Student: How does a binder grip a surface where exposed hydrophobic side chains lie among both acidic and basic ones? That is the problem at this site on a DUF5615 domain-containing protein.

The target sequence is: MTKCFLKVKFIIDENISPQVAVIFRSHGLHAYHINEMKSNKKQRVKDDQLRSLTIHKGYIIVTKDDDFVKSFVSRKIPEKLIFVYGLEQKESLLTRMEEVIPDLTPLLEKHDFIEINAHEVRFPFAD

The starting nanobody is: QVQLQESGGGLVQAGGSLRLSCAVSGILSSIKRIYWYRQAPGKQRELVAIIFKDGDPSYADSAKGRFTISRDNTKNTVYLQMDNLKPEDTAVYYCNAIGISPSYWGQGTQVTVSS

The two are predicted to dock like this:
Amino acid sequence: MTKCFLKVKFIIDENISPQVAVIFRSHGLHAYHINEMKSNKKQRVKDDQLRSLTIHKGYIIVTKDDDFVKSFVSRKIPEKLIFVYGLEQKESLLTRMEEVIPDLTPLLEKHDFIEINAHEVRFPFAD
Amino acid sequence: QVQLQESGGGLVQAGGSLRLSCAVSGILSSIKRIYWYRQAPGKQRELVAIIFKDGDPSYADSAKGRFTISRDNTKNTVYLQMDNLKPEDTAVYYCNAIGISPSYWGQGTQVTVSS
């Protein structure tokens, strides 16, 4: 039996290490770094283009950019958002993101917005 | 660790105004986000407004057009100006910052709007 029918598809934002997408995939998640979706790796994907992908493709954004939080609160775009903060070093980021993977799918079924730092996962919109 | 203290609540007639304050024990200008939440009796706590480090606000639908969040970095204080208050705004109001666990809510400040 396969459990991969869950609607959890991740885009890892430009300012987060591409290795996060690799780690997510190695644990069975459907995840892409935005650079893997470009025809030219030097081309920057604007936040509006990324938002369009979430509307049309159902992707969950993983980001450090508060502009996505503003858009989530005001417009509900993206419909689901993971905000990462306090993880500036690549190695600590990769370790922490791998550590939270078992929790991500069940959490995102219950919560539209989660925040992840080195020590905890937070739910600003739920109790 | 940052500590936050809510104040400014009270009893007000429908259509009235109140200004809530969130005093921050640390350096407010270094904090990425401050939230205002509220919780009415028997209801879940809900987000009301966010103020970001750059001073930009975001509002829940229930607050848009009536509430204004602002920050004064020199006083280490965030404000929630509430205008045209309605009985459904009656709740305990809480402020919180990114990085503070939601499980450590303070006492909040009571806002009661009478018809």

Tutor: It has to cover the nonpolar patches while finding partners for any charges it takes out of water. All the structures and binding effects we discuss are computed, not measured. Numbering runs sequentially along each chain rather than following an antibody scheme.

Student: How would Y35H/G99E change the nanobody's engagement with the target?

Tutor: It weakens predicted engagement. Tyr35 in CDR1 hydrogen-bonds to target Glu115 and rests against target Pro124, while the backbone of Gly99 in CDR3 bonds to target Tyr85. Neither replacement holds a steady contact. New hydrogen bonds from binder Ile98 and Ser101 apparently fail to compensate, so the starting design remains the current lead.

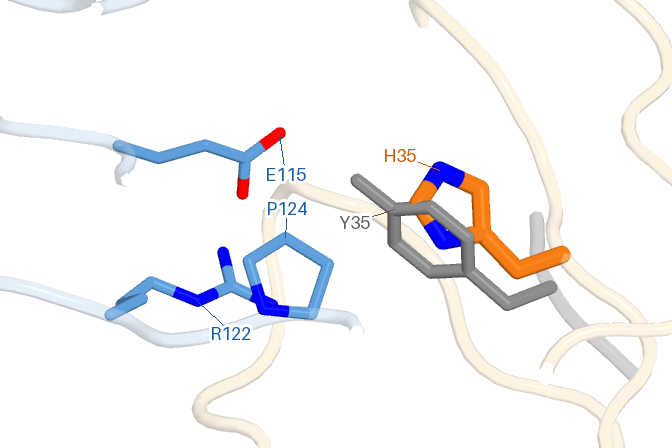
Y35H is shown near target Glu115, Arg122 and Pro124, with the old side chain gray, the new one orange and target residues blue. In every panel, a dashed line is a polar contact in that particular model; the text counts only contacts that most of the models share.

Student: Does Y35N/I98S reduce binding?

Tutor: Yes, it reduces predicted binding. Asn35 loses the tyrosine's contacts. Binder Ile98 lies against target Phe83, Tyr85 and Glu115, whereas serine only grazes target Glu115 and Arg122. Both small polar replacements probably leave space unfilled, though their effects can't be separated.

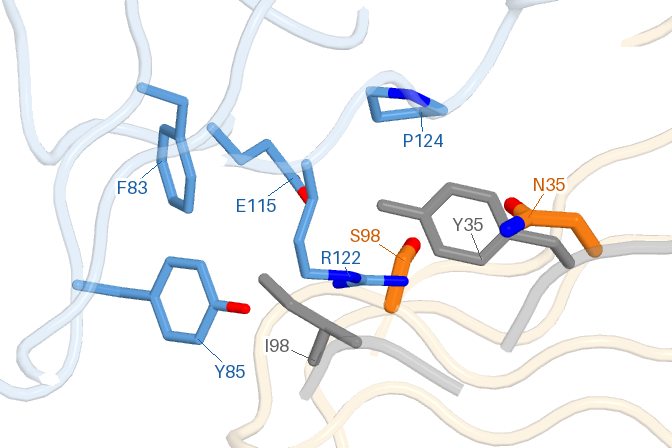
Y35N/I98S is shown with target Phe83, Tyr85, Glu115, Arg122 and Pro124.

Student: Up, down or flat: how does R33G/G99L affect binding?

Tutor: Sharply down, in the prediction. Arg33 in CDR1 forms salt bridges with target Asp66 and Glu115 and leans on target Val69 and Phe83. Glycine can do none of this, a plausible cause, but Leu99 may contribute. No reliable bound structure emerges from which to read new contacts.

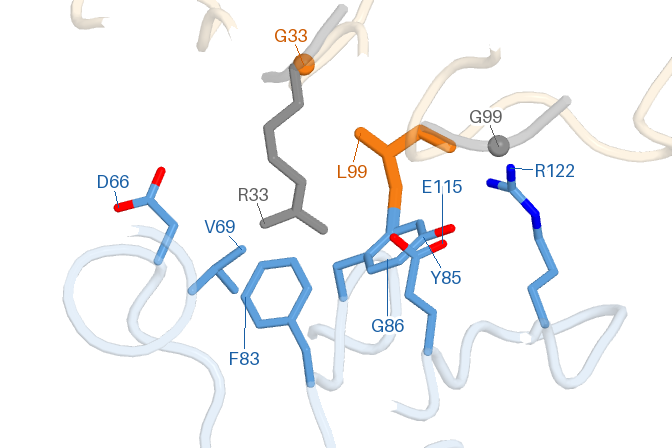
R33G/G99L is shown with target Asp66, Val69, Phe83, Tyr85 and Glu115.

Student: How would D56L/G99I change engagement?

Tutor: It leaves modelled engagement about the same. In CDR2, Leu56 still touches target Lys70 but gives up the aspartate's salt bridge, and Ile99 only brushes target Tyr85. The binder shifts, bringing its Tyr35 against target Glu115 and its Phe52 against target Val73, which may offset the losses. Neither substitution is kept.

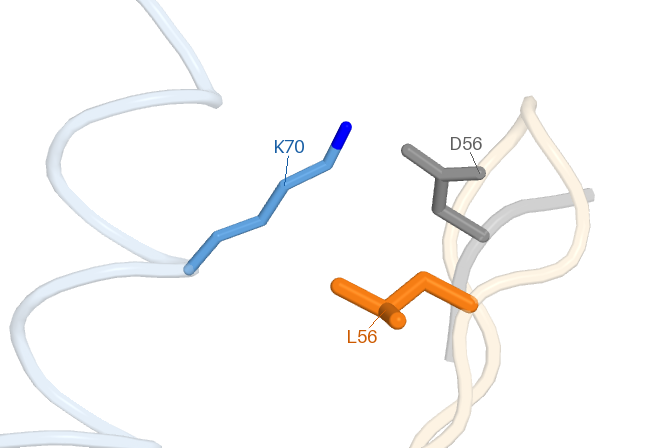
D56L is shown beside target Lys70.

Student: Does F52S/D54E reduce binding?

Tutor: Yes, predicted binding falls steeply. In CDR2, Phe52 covers Asp66, Val69 and Lys70 on a target helix, and Asp54 pairs with that lysine. The variant can't be placed with confidence. Since glutamate preserves the charge, losing the ring is the likelier cause, but that is an inference.

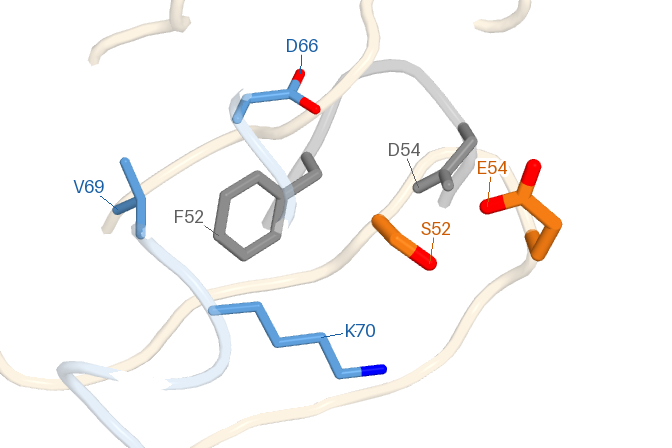
F52S/D54E is shown with target Asp66, Val69 and Lys70.

Student: Is binding up, down or flat with G99D alone?

Tutor: Essentially flat, as computed. Asp99 finds no lasting partner, but the backbone of binder Ile98 takes over the hydrogen bond to target Tyr85. The loop seems able to adjust around this position. The current lead stays.

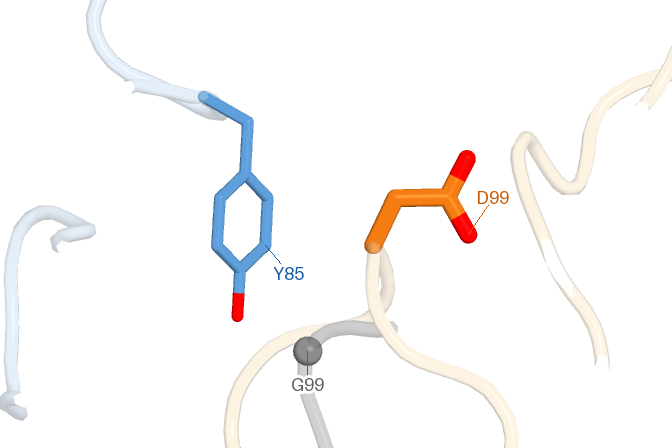
G99D is shown near target Tyr85, with the old binder laid onto the new pose.

Student: What would F52L/I100R do to engagement?

Tutor: It is predicted to weaken it. Leu52 keeps target Lys70 but loses target Asp66 and Val69, and the binder moves. In CDR3, Ile100 skims target Arg122, while Arg100 makes a backbone-to-backbone hydrogen bond with target Gly86. Either substitution could be responsible.

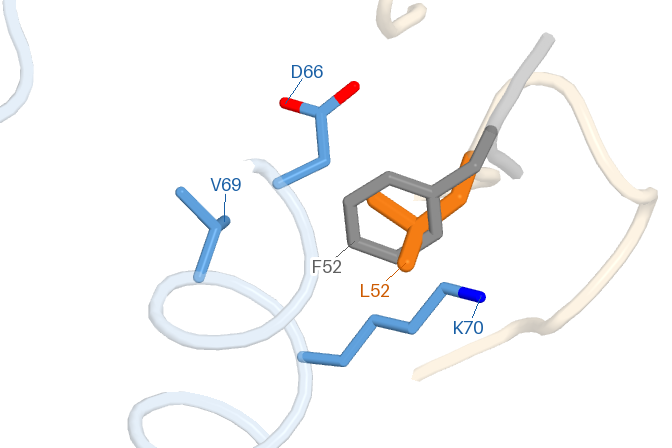
F52L is shown with target Asp66, Val69 and Lys70.

Student: Does F52A/I98L reduce binding?

Tutor: Yes, the expected loss is large, with no dependable bound arrangement. Alanine is probably too small to cover the target helix as Phe52 does. Leu98 also changes the branching of a side chain that meets target Phe83 and Tyr85, so the blame may be shared.

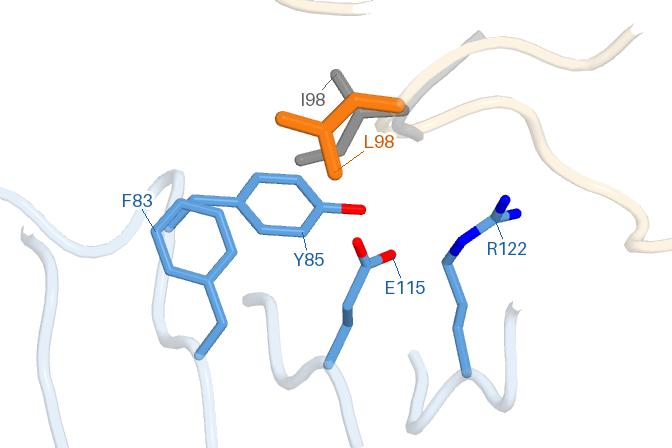
I98L is shown with target Phe83, Tyr85, Glu115 and Arg122.

Student: Up, down or flat for K32H?

Tutor: Up, in the prediction, and this becomes the current lead. Both lysine and histidine at this CDR1 position rest on target Phe83, so the contacts don't explain the gain. A mostly neutral ring may simply suit that aromatic neighbor better.

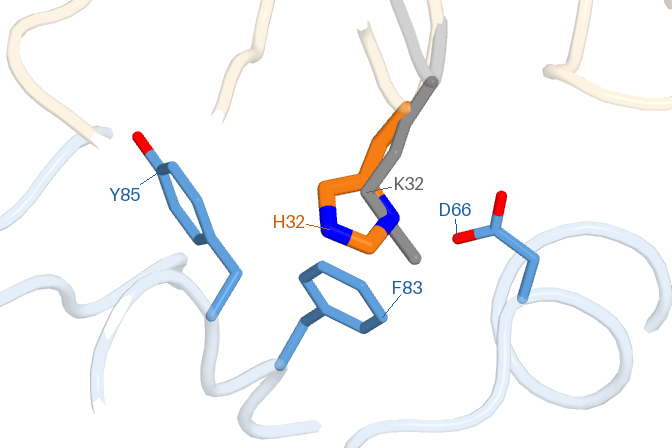
K32H is shown with target Asp66, Phe83 and Tyr85.

Student: How would F52L/S58F change that design's engagement?

Tutor: It strengthens predicted engagement, and both substitutions are carried forward. Leu52 again touches only target Lys70. But where Ser58 in CDR2 hardly reaches target Val73, Phe58 lies against target Val73 and Phe125. Binder His32 also gains packing and a hydrogen bond with target Asp66, and binder Ile50 meets target Phe125. Given how F52L fares with I100R, the added nonpolar cover from Phe58 is the likely benefit, though it is not tested alone.

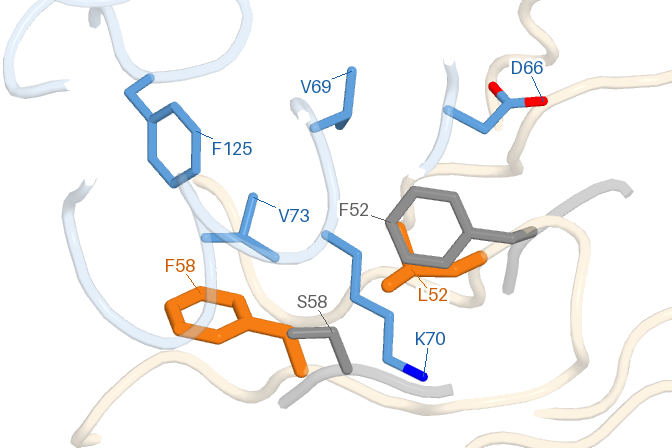
F52L/S58F is shown with target Asp66, Val69, Lys70, Val73 and Phe125.

Student: Does R33Y/S103A reduce binding?

Tutor: Yes, modelled binding drops greatly. Tyr33 bonds to the backbone of target Asp66 and Lys70 but cannot replace the arginine's salt bridges. In CDR3, Ala103 loses the serine's hydrogen bonds to target Glu120 and Arg122. The binder shifts, gaining some CDR3 contacts but parting its His32 from target Phe83 and its Tyr35 from target Glu115. Losing polar partners at both substituted positions may explain the drop.

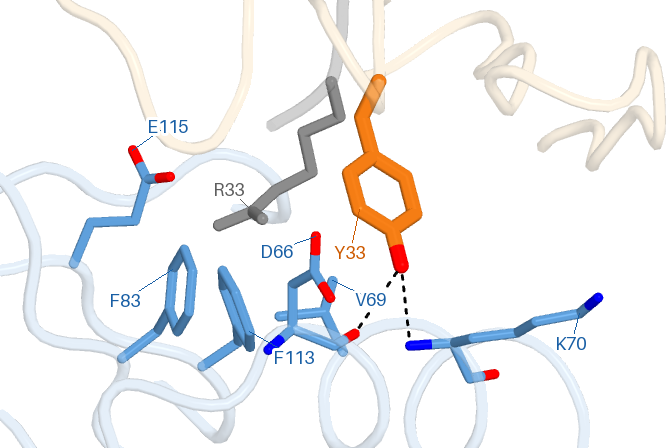
R33Y is shown with target Asp66, Val69, Lys70, Phe83 and Glu115.

Student: Does Y35A/D56Y send binding up, down or leave it flat?

Tutor: Far down, by prediction, and no trustworthy complex emerges. Alanine removes the ring and hydroxyl that meet target Pro124 and Glu115, and Tyr56 removes a charge facing target Lys70. Since leucine is tolerated at 56 in an earlier pair, I suspect Y35A, although the bulk of Tyr56 could matter too.

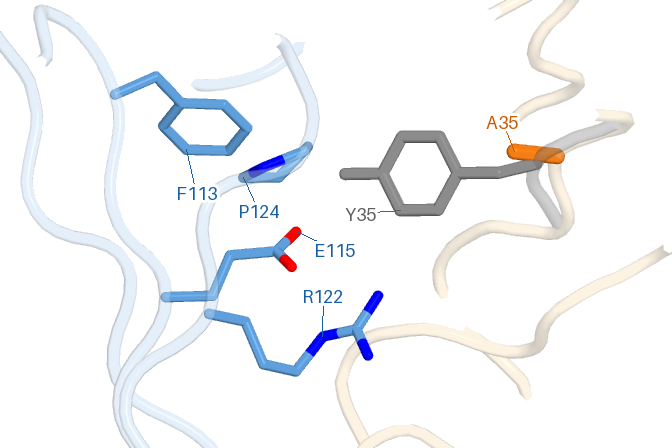
Y35A is shown near target Phe113, Glu115, Arg122 and Pro124, with the variant laid onto the earlier design's pose.

Student: How would I50Y change engagement?

Tutor: It severely weakens predicted engagement. Ile50 in CDR2 sits against target Phe125, and with tyrosine the binder has no convincing placement. This substitution acts alone, and a larger, rigid ring with a polar tip probably doesn't fit.

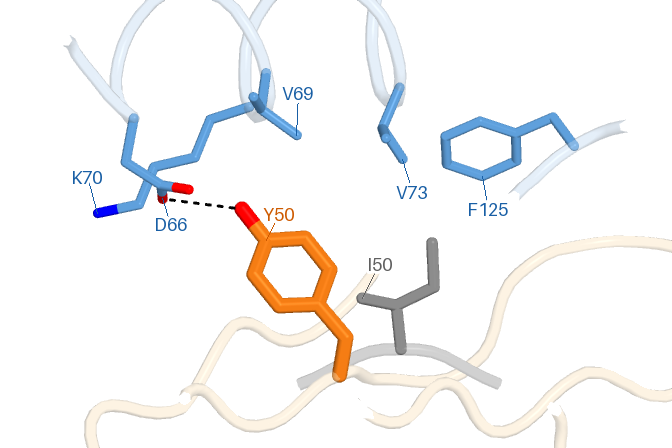
I50Y is shown with target Val69, Lys70, Val73 and Phe125.

Student: Does I98V/P102R reduce binding?

Tutor: No, it increases predicted binding, and both CDR3 substitutions join the current lead. Ile98 touches target Tyr85, Glu115 and Arg122, of which valine keeps only Tyr85. Pro102 rests on target His119, while arginine lightly brushes target Tyr85, Asn117, His119 and Glu120. Binder His32 gains contact with target Tyr85. That, or a positive charge near Glu120, may help, but the contacts offer no clear explanation.

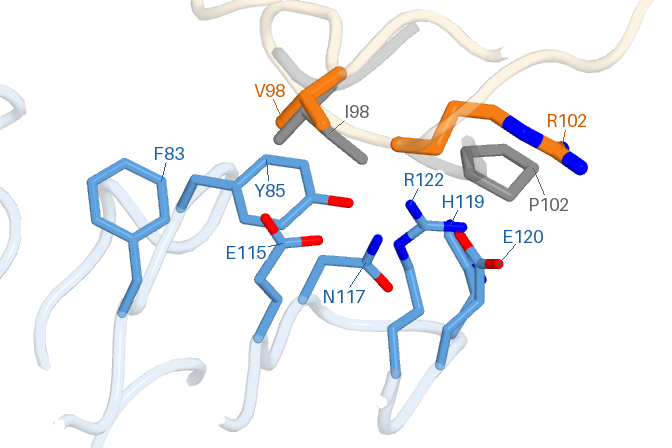
I98V/P102R is shown with target Tyr85, Glu115, Asn117, His119, Glu120 and Arg122.

Student: Up, down or flat: what about H32R/S101T?

Tutor: About flat, as modelled, so neither is kept. Arg32 swaps the histidine's hydrogen bond to target Asp66 for a salt bridge, keeping target Phe83 but losing target Tyr85. In CDR3, Thr101 settles against target Gly86, which serine only grazes, while binder Ser103 loses its backbone bond to target Glu120. The gains and losses may cancel.

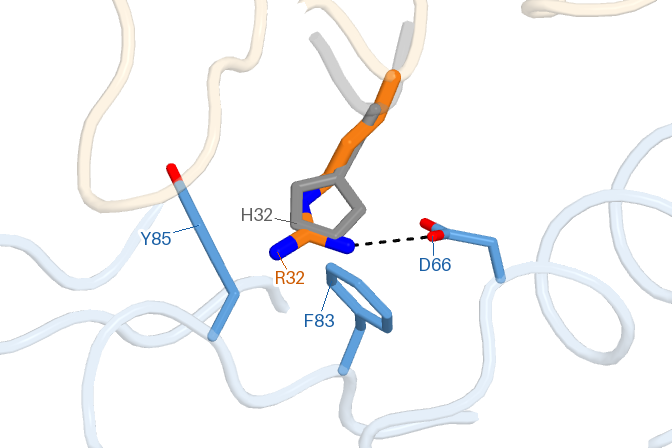
H32R is shown with target Asp66, Phe83 and Tyr85.

Student: How would I50T/S103D change engagement?

Tutor: It weakens computed engagement greatly. Binder Ile50, now against target Val73, becomes a more polar threonine touching target Phe125. Asp103 meets target Tyr85 and forms a salt bridge with target Arg122, but puts negative charge beside target Glu120, where serine makes hydrogen bonds. Despite new contacts elsewhere, binder His32 loses its bond to target Asp66, and framework Tyr37 its bond to the backbone of target Pro124. Repulsion is a plausible cause, though Thr50 may contribute.

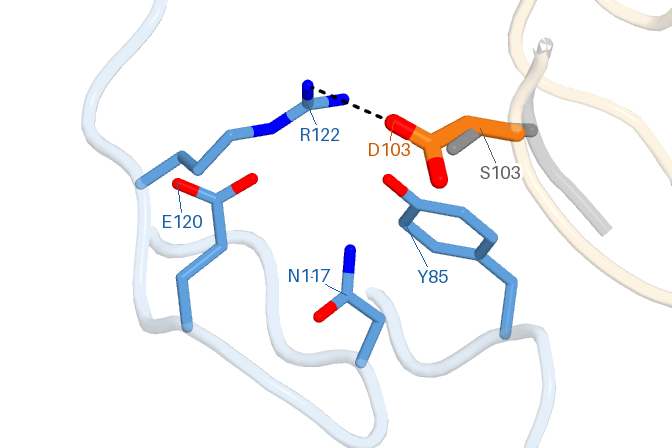
S103D is shown near target Tyr85, Asn117, Glu120 and Arg122, with the old binder laid onto the new pose.

Student: Which design comes out best overall?

Tutor: The one carrying K32H/F52L/S58F/I98V/P102R. It is predicted to bind far better than the start, with a confidently modelled interface.

Its sequence is: QVQLQESGGGLVQAGGSLRLSCAVSGILSSIHRIYWYRQAPGKQRELVAIILKDGDPFYADSAKGRFTISRDNTKNTVYLQMDNLKPEDTAVYYCNAVGISRSYWGQGTQVTVSS

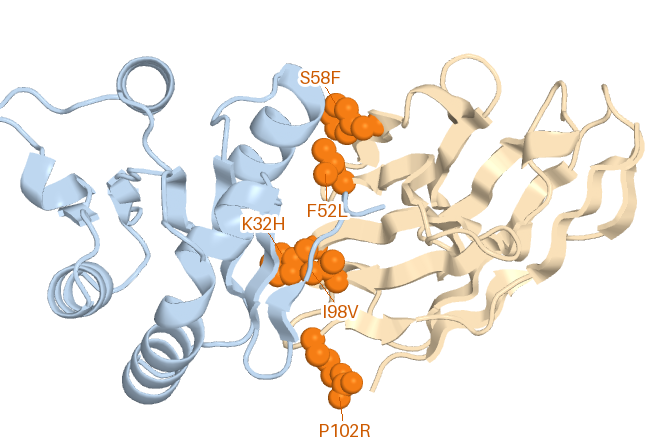
The final complex is shown with the target pale blue, the binder pale orange and the side chains that differ from the start as orange spheres.

Student: So what does this target want from a binder?

Tutor: The predictions favor keeping a polar network: Arg33 between target Asp66 and Glu115, Tyr35 on target Glu115 and Pro124, and a small, neutral Ser103 bonding to target Glu120 and Arg122. That evidence comes from paired substitutions. Binder Tyr37 also holds the target backbone, and binder Asp54 and Asp56 pair with target Lys70, although the charge at 56 seems dispensable.

Around this network, they favor His32 against target Phe83 and Tyr85, and fitted hydrophobic side chains: Ile50 and Phe58 by target Val73, Leu52 when Phe58 accompanies it, and Val98 on target Tyr85 together with Arg102. Binder position 99 appears tolerant.

They disfavor tyrosine at binder position 50, and variants that replace Arg33, shrink Tyr35, cut position 52 down to serine or alanine, or put an acid at 103 beside target Glu120.